# Tuning a minibinder against an S-Ena endospore appendage

The target is an S-Ena type endospore appendage protein from Paenibacillus, or possibly one domain of it.

Target sequence: MANEKNCCGPTNVVTVADLCENKKVVKEFVRCVPIRQACDNTTRTVFQSLSTVNPDAIVIFTNTSDCTVTLSVRGTTTQGYTIVNGGSAVTSVTGLNQIAVTCTDGATPTPDMFCTGTLELDLTVGLRF

Starting minibinder, 86 residues: GLRLVQRSDDGTVLLYRDDDGKYYVYRSDDDDSDGPFNVVAVLEANPDDPDLVDLYEIDDDGNKIPVFSISSDEDSVAQLLDDIFN

Modelled complex:
């Protein structure tokens, strides 16, 4: 149900253009993707474009763990961010292709340390539905 | 079989789920809640990465048009389905 708002902040703002001739609707997706992964230098994909037309997006990542996060945002250009405990990265990307997260130990490692954070992804996609 | 999960307030968009956990979005052709309905989108597990789900739109010829993959986390999927439905 849509009663819970975006876990990263304000509710999804929908810009809808109903193009009756082709039934295409422009959808704005605001995703709050919770991140939890081992701090073992393993890279996990959290978004991957499958379309030949890649959307533009705003990407916000907040690191709520003691691990160090490497955020890879691949679009027309590829951007990389190193995000320490309590840090955030905010970027806009043209032609978003992929977002991936790699976590490594922070300054004070503990056994079985987990990387936690929140990825907010705001993108606009033209869909027929 | 398909189980109805959600129906839009005006009844023109229907969300079904099959026994394998795949989601199907149906929309009425003329915004008529009595139908007919056609499948317009599918959300399914990524065959190569269990941490991803894949979104496809279905064109008028029944072809799957890939859109994107995103985290299979239950809260993330619920948000995605809500955005599709609204």
């Amino acid at each position: 149900m849509a009663n819970e708002k975006n876990c990263c902040g304000p509710t999804n703002v929908v810009t809808v253009a109903d193009l009756c001739e082709n039934k295409k609707v422009v959808k704005e997706f605001v995703r709050c993707v919770p991140i939890r992964q081992a701090c073992d230098n393993t890279t996990r994909t959290v978004f991957q474009s499958l379309s030949t037309v890649n959307p533009d997006a705003i990407v916000i990542f907040t690191n709520t763990s003691d691990c160090t996060v490497t955020l890879s945002v691949r679009g027309t250009t590829t951007q990389g961010y190193t995000i320490v405990n309590g840090g955030s990265a905010v970027t806009s990307v043209t032609g978003l292709n992929q977002i991936a997260v790699t976590c490594t130990d922070g300054a004070t490692p503990t056994p079985d340390m987990f990387c936690t954070g929140t990825l907010e992804l705001d993108l606009t996609v033209g869909l027929r539905f | 079989g398909l189980r109805l999960v959600q129906r839009s307030d005006d009844g023109t968009v229907l969300l079904y789920r099959d026994d394998d956990g795949k989601y199907y979005v149906y929309r009425s052709d003329d915004d008529d809640s009595d139908g007919p309905f056609n499948v317009v989108a599918v959300l399914e597990a990524n065959p190569d990465d269990p941490d991803l789900v894949d979104l496809y739109e279905i064109d008028d010829d029944g072809n799957k048009i890939p859109v994107f993959s995103i985290s299979s986390d239950e809260d993330s999927v619920a948000q995605l389905l809500d955005d599709i439905f609204n």

The site includes the target's strand from Arg44 to Ser49, the loop residues Leu50 and Ser51, the stretch from Lys27 to Pro34, and the tail ending in Leu127, Arg128 and Phe129. The binder's sixth strand pairs backbone to backbone with the target between Val46 and Ser51, while its helix lies against Phe29 and Arg31.

All structures and outcomes here are computed, and no experiment supports them. Each round makes swaps in the binder and compares the variant with the parent sequence, the best design so far.

## Round 1: p.Phe68Leu, p.Ile70Asp, p.Ser76Asp

Problem: True or false: with these swaps, the binder is predicted to bind less well than the parent sequence.

Solution: True, by a wide margin. In the parent, binder Phe68 rests against target Phe29, Phe47 and Leu123, and binder Ile70 against Arg31 and Phe47. The variant cannot be placed reliably. Shrinking one hydrophobic side chain and charging the other plausibly spoils this patch, though the new charge at 76 may contribute.

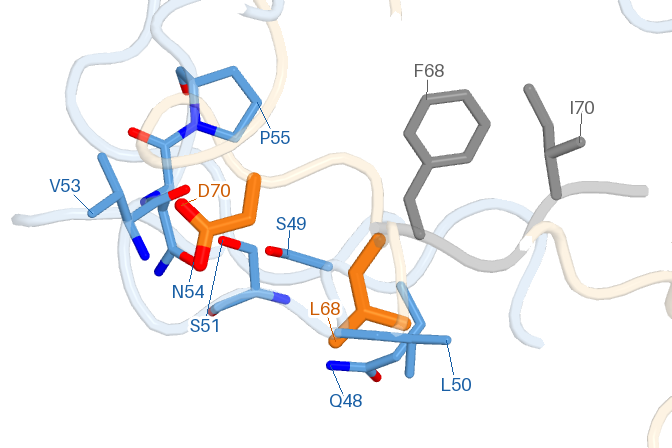
The swaps p.Phe68Leu and p.Ile70Asp, laid onto the earlier pose near target Gln48 to Ser51, with old side chains gray, new ones orange and target residues blue. Each close-up shows one of several predicted models, with close polar atoms joined by dashes; a bond that most other predictions lack is treated as absent in the text.

## Round 2: p.Asp51Glu, p.Asp54Gly

Problem: Does predicted binding survive these swaps intact?

Solution: No, it weakens. Binder Glu51 keeps the salt bridge to target Arg44. Gly54 gives up the contact with target Leu50, which binder Tyr56 picks up. The contacts explain little, but glycine's flexibility may loosen the strand.

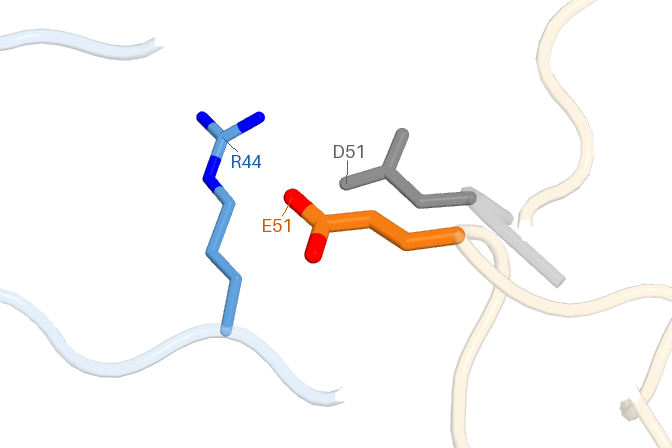
The swap p.Asp51Glu beside target Arg44.

## Round 3: p.Ser69Ala, p.Leu80Phe

Problem: Is predicted binding preserved in this variant?

Solution: No, it is reduced. Binder Ala69 keeps its backbone bond to target Gln48 and adds contact with Leu50, while Phe80 meets Phe29 and Arg31 as leucine does. However, binder Val67 loses its backbone bond to target Ser51, and Ile70 leaves Arg31 and Phe47. The bulkier residue at 80 may be nudging the strand away.

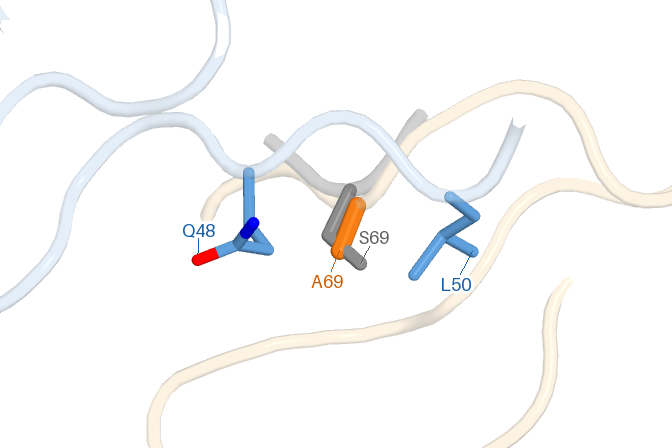
The swap p.Ser69Ala beside target Gln48 and Leu50.

## Round 4: p.Asp54Ser, p.Ser76Thr

Problem: What is the predicted effect of these swaps on binding?

Solution: Positive. Binder Ser54 only grazes target Leu50, and Thr76 extends serine's faint contact with target Arg31 and Val33 to Cys32 and Pro34. Shedding a charge beside a leucine or adding a methyl group near a valine could help, but the contacts settle neither. Both swaps enter the parent sequence.

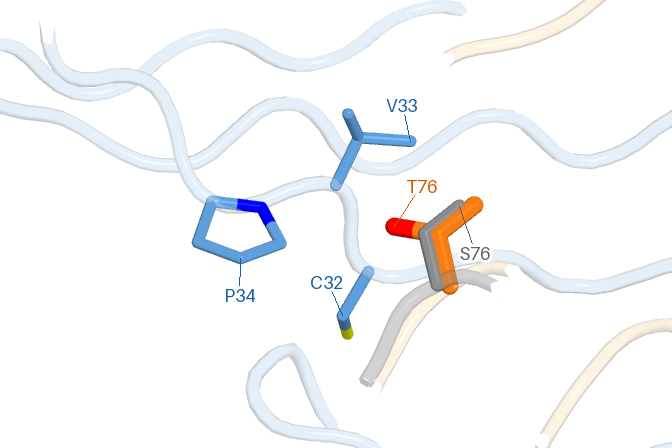
The swap p.Ser76Thr beside target Cys32, Val33 and Pro34.

## Round 5: p.Asp60Tyr, p.Thr76Glu, p.Ile84Arg

Problem: True or false: these swaps leave the binder with weaker predicted binding than the parent sequence.

Solution: True, much weaker, and no dependable pose emerges. The swaps remove binder Asp60's salt bridge to target Arg128, put a charge near Val33, and replace the isoleucine lying against Phe29 and Phe129. Charges on these nonpolar surfaces are a likely cost.

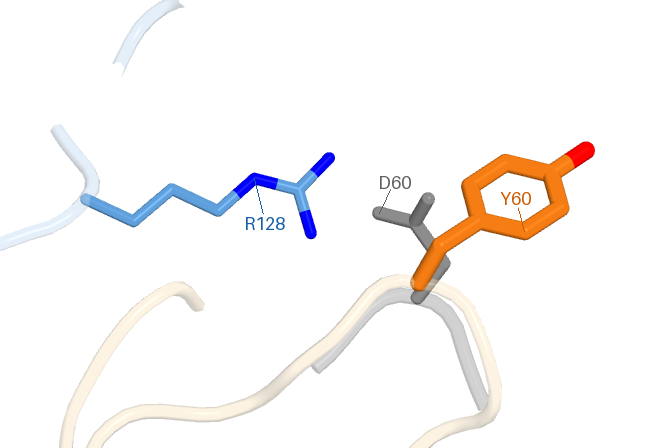
The swap p.Asp60Tyr, laid onto the earlier pose near target Arg128.

## Round 6: p.Asp51Glu, p.Ser69His

Problem: Does modelled binding come through these swaps intact?

Solution: No, it weakens sharply. Binder Glu51 now only brushes target Arg44. His69 keeps the backbone bond and presses on target Gln48 and Leu50, yet binder Ile70 loses Arg31. The ring may crowd the paired strands, although Glu51, present in both this setback and round 2, is also suspect.

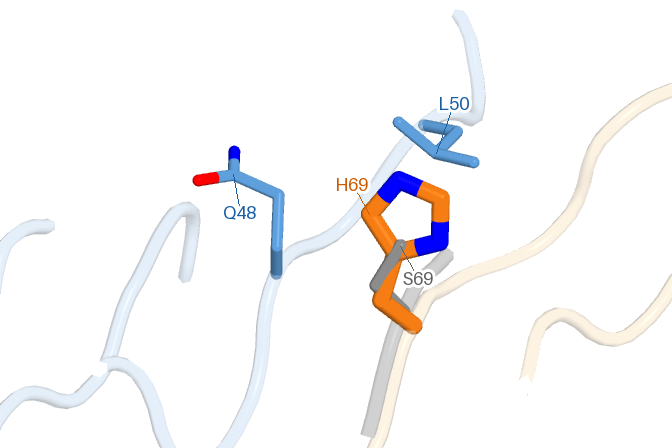
The swap p.Ser69His beside target Gln48 and Leu50.

## Round 7: p.Ser69Ala, p.Asp75Gln, p.Phe85Met

Problem: Is binding expected to be preserved with these swaps?

Solution: Preserved and improved. Binder Ala69 adds contact with target Leu50 while holding its backbone bond to Gln48, and binder Phe68 gains contact with Leu123. Gln75 newly skims target Cys32 and Pro34, and position 85 has no lasting contact before or after. A methyl group plausibly suits the neighbouring leucine, though no swap is isolated. All three are carried forward, and suspicion for round 3 falls further on Phe80.

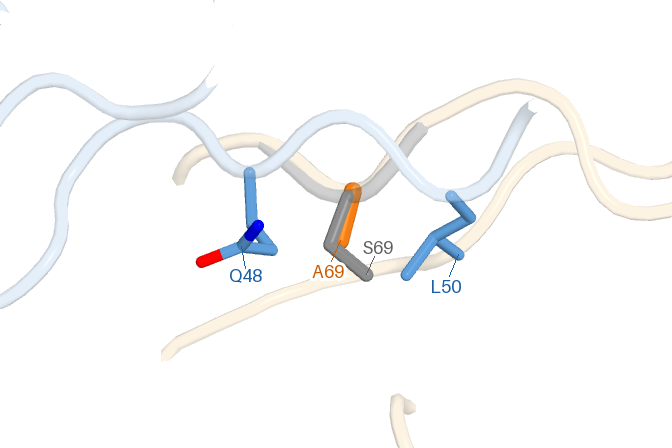
The swap p.Ser69Ala beside target Gln48 and Leu50.

## Round 8: p.Pro66Leu, p.Leu80Pro

Problem: What is the computed effect of this pair on binding?

Solution: Negative, and strongly so. In the parent, binder Pro66 sits on target Leu50, and Leu80 on Phe29 and Val30. The variant finds no trustworthy pose. Proline lacks the amide hydrogen a helix needs, so it may distort the helix at 80, while its removal at 66 may loosen the strand.

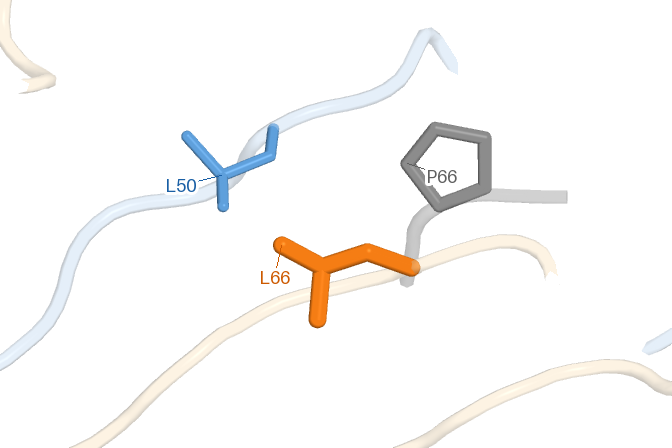
The swap p.Pro66Leu near target Leu50.

## Round 9: p.Arg27Ser, p.Val67Thr

Problem: True or false: this variant is predicted to bind less well than the parent sequence.

Solution: False; it does about as well, and the parent stays. Binder position 27 makes no stable target contact either way. Thr67, branched like valine, keeps the backbone bonds to target Leu50 and Ser51 and the contact with Leu127. Binder Glu57 loses Phe129 and Asp83 loses its bond to Lys27, at no evident cost.

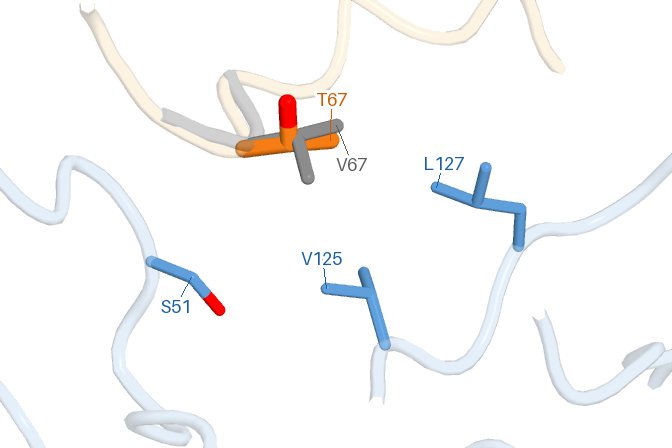
The swap p.Val67Thr beside target Ser51, Val125 and Leu127.

## Round 10: p.Gly1His, p.Leu4Phe, p.Gln6Arg

Problem: Does predicted binding survive this trio intact?

Solution: Yes, essentially intact. These binder positions, at the start of the chain, have no persistent target contact before or after, which probably explains their tolerance. The swaps are not kept.

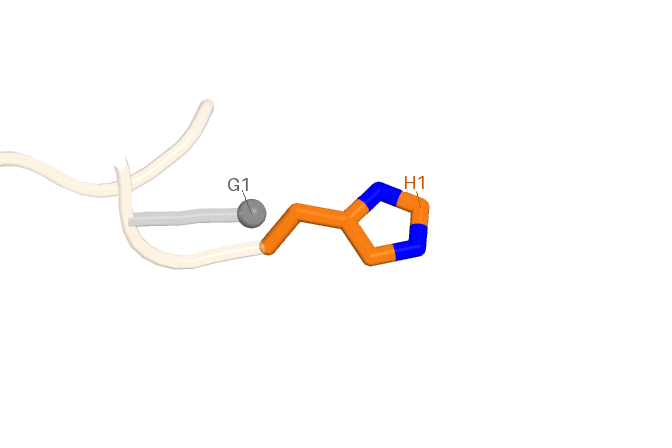
The swap p.Gly1His, with no target residue close enough to draw.

## Round 11: p.Asp49Tyr, p.Ala69Phe

Problem: Is modelled binding preserved in this variant?

Solution: No, it is greatly reduced, and the pose becomes uncertain. In the parent, binder Asp49 only grazes target Thr45, whereas Ala69 sits within the strand pairing, beside Gln48 and Leu50. As with histidine, a ring at 69 may be too large, though Tyr49 could share the blame.

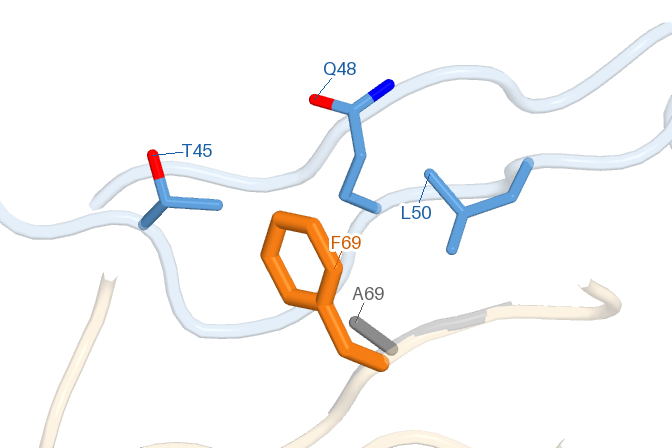
The swap p.Ala69Phe near target Thr45, Gln48 and Leu50.

## Round 12: p.Phe68Tyr, p.Leu80Asn, p.Asp83Glu

Problem: How do these swaps affect predicted binding?

Solution: Negatively, and by a lot. Binder Tyr68 gains a hydrogen bond to target Arg31 but loses Phe29 and Val125. Asn80 abandons Phe29 and Val30, and Glu83 trades contacts with Lys27, Phe29 and Val30 for Arg31. Binder Glu57 and Asp60 also lose contacts with the target's tail. All three swapped residues leave Phe29, suggesting that polar contacts cannot make up for uncovering it.

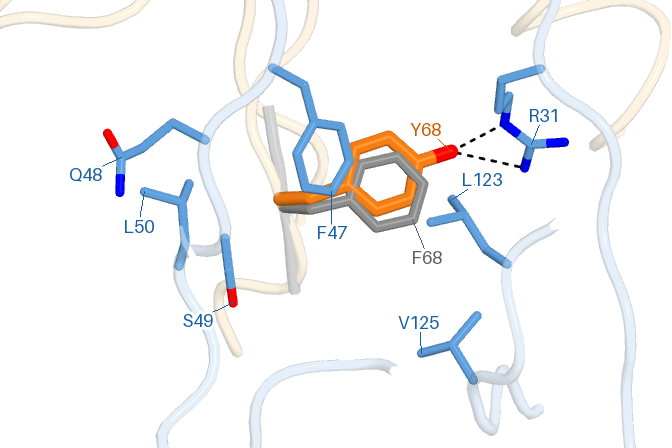
The swap p.Phe68Tyr among target Arg31, Phe47, Leu123 and Val125.

## Round 13: p.Glu57Ala, p.Ala69Leu, p.Asp83Ser

Problem: True or false: with these swaps, predicted binding falls below that of the parent sequence.

Solution: True, far below. Binder Glu57 spans target Leu127 to Phe129 and bonds to the backbone of Arg128, while alanine hardly reaches Leu127. Ser83 keeps the backbone bond to target Lys27 but loses Phe29 and Val30. Leu69 adds packing on Gln48, again bringing bulk to the paired strands. Any of these could be costly.

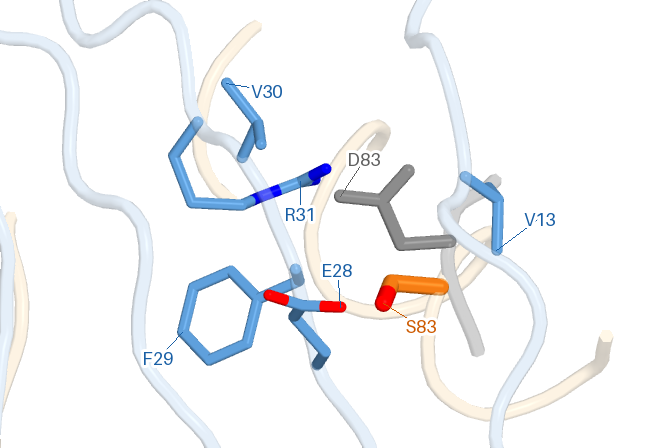
The swap p.Asp83Ser near target Phe29, Val30 and Arg31.

## Round 14: p.Phe68Ala, p.Ile84Val

Problem: Is binding expected to survive these swaps intact?

Solution: No, it drops steeply. Binder Phe68 touches target Phe29, Phe47, Leu123 and Val125, but alanine retains only Phe47. Val84 keeps Phe29 and falls short of Phe129. Both swaps remove hydrophobic bulk, probably leaving gaps.

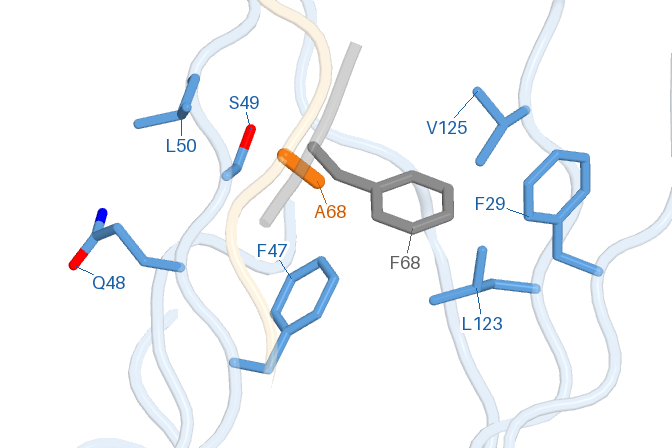
The swap p.Phe68Ala among target Phe29, Phe47, Leu123 and Val125.

## Round 15: p.Asp59Gln, p.Pro66Met

Problem: Is computed binding preserved with this pair?

Solution: No, it is much reduced. Binder position 59 remains at the fringe of target Arg128, and Met66 still meets Leu50. Next door, however, binder Val67 loses its backbone bonds to target Leu50 and Ser51, while Phe68 gains Ser49. Proline's rigid ring may be what positions this end of the strand.

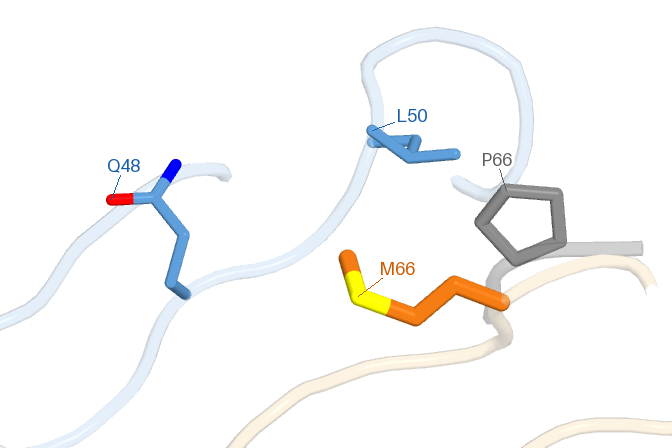
The swap p.Pro66Met beside target Gln48 and Leu50.

## Round 16: p.Asp51Leu, p.Asp60Asn, p.Gln79Glu

Problem: What is the predicted effect of these swaps on binding?

Solution: Neutral. Binder Leu51 replaces the salt bridge to target Arg44 with packing, and Asn60 lets go of Arg128. Glu79 forms a salt bridge with target Arg31 and keeps the bond to the backbone of Cys32. Either the old bridges matter little or the new one compensates. The parent sequence stays.

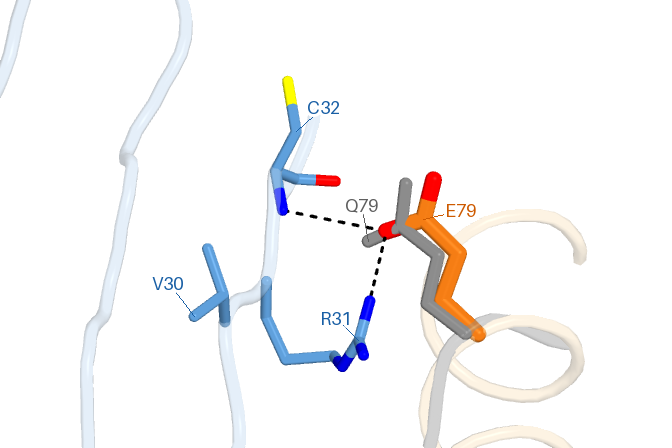
The swap p.Gln79Glu beside target Val30, Arg31 and Cys32.

## Round 17: p.Val25Ile, p.Val39Leu, p.Ala78Ser

Problem: True or false: this variant is expected to bind less well than the parent sequence.

Solution: False; it is about level. These are mild changes at binder positions that hold no regular target contact in either design. They are not carried forward.

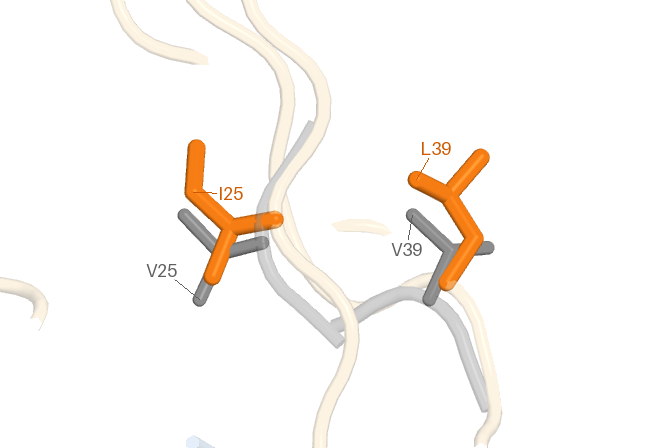
The swaps p.Val25Ile and p.Val39Leu, with no target residue close enough to draw.

## Round 18: p.Asp59Glu, p.Thr76Phe

Problem: Does modelled binding survive these swaps intact?

Solution: No, it weakens greatly. Binder Glu59, like aspartate, only skims target Arg128. Phe76 reaches beyond target Val33 to Val46 and Leu119, but binder Leu52 loses Val46, Phe68 loses Leu123 and Asp73 loses Pro34. The ring seems to wedge in at its neighbours' expense.

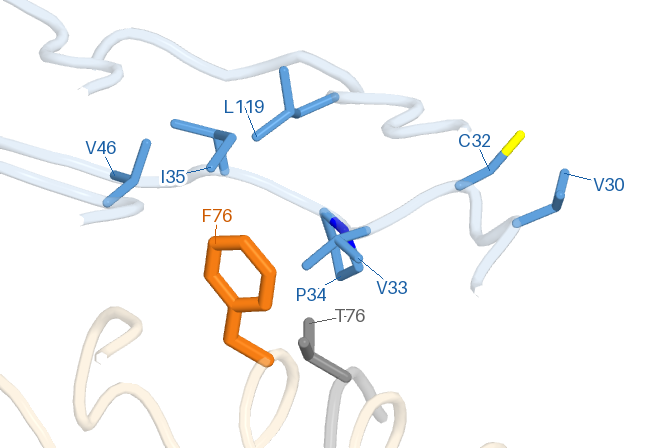
The swap p.Thr76Phe among target Val33, Pro34, Val46 and Leu119.

## What this target wants

The best design comes from round 7 and carries p.Asp54Ser, p.Ser69Ala, p.Asp75Gln, p.Ser76Thr and p.Phe85Met. It is predicted to bind far better than the start, with a confidently modelled interface.

Final sequence: GLRLVQRSDDGTVLLYRDDDGKYYVYRSDDDDSDGPFNVVAVLEANPDDPDLVSLYEIDDDGNKIPVFAISSDEQTVAQLLDDIMN

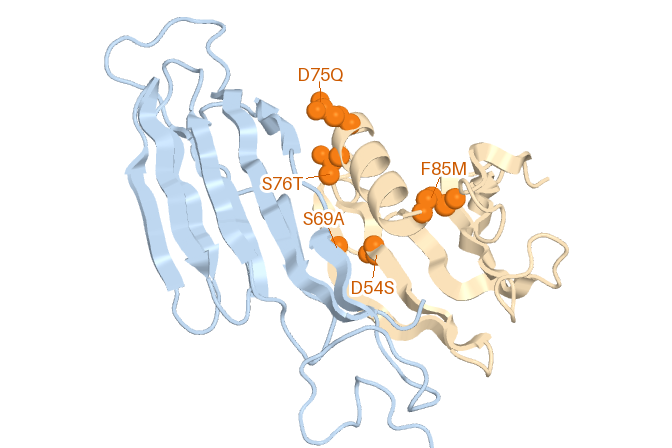
The whole final complex, with the target pale blue, the binder pale orange and side chains that differ from the start as orange spheres.

Because the swaps come in groups, preferences at single positions are inferences. The predictions favor a binder strand that pairs with the target through the backbones of positions 67, 69 and 71, with proline at 66, valine or threonine at 67, and a small residue such as alanine at 69.

They also favor hydrophobic cover for the target's aromatic rings: binder Phe68 and Ile70 on Phe47, Phe68, Leu80 and Ile84 on Phe29, and Ile84 on Phe129. Binder Glu57 reaches along the target's tail, Asp83 bonds to the backbone of target Val30, and a compact, uncharged threonine at 76 suits target Val33. The salt bridges from binder 51 and 60 look negotiable, at least with glutamate at 79, and the conservative or distant swaps that touch nothing make little difference.

The modelled outcomes argue against bulk at 69 or 76, charge at 70, 76 or 84, and replacing Pro66, Phe68 or Leu80. Above all, they disfavor winning a new contact at the cost of the strand pairing or the hydrophobic packing beside it.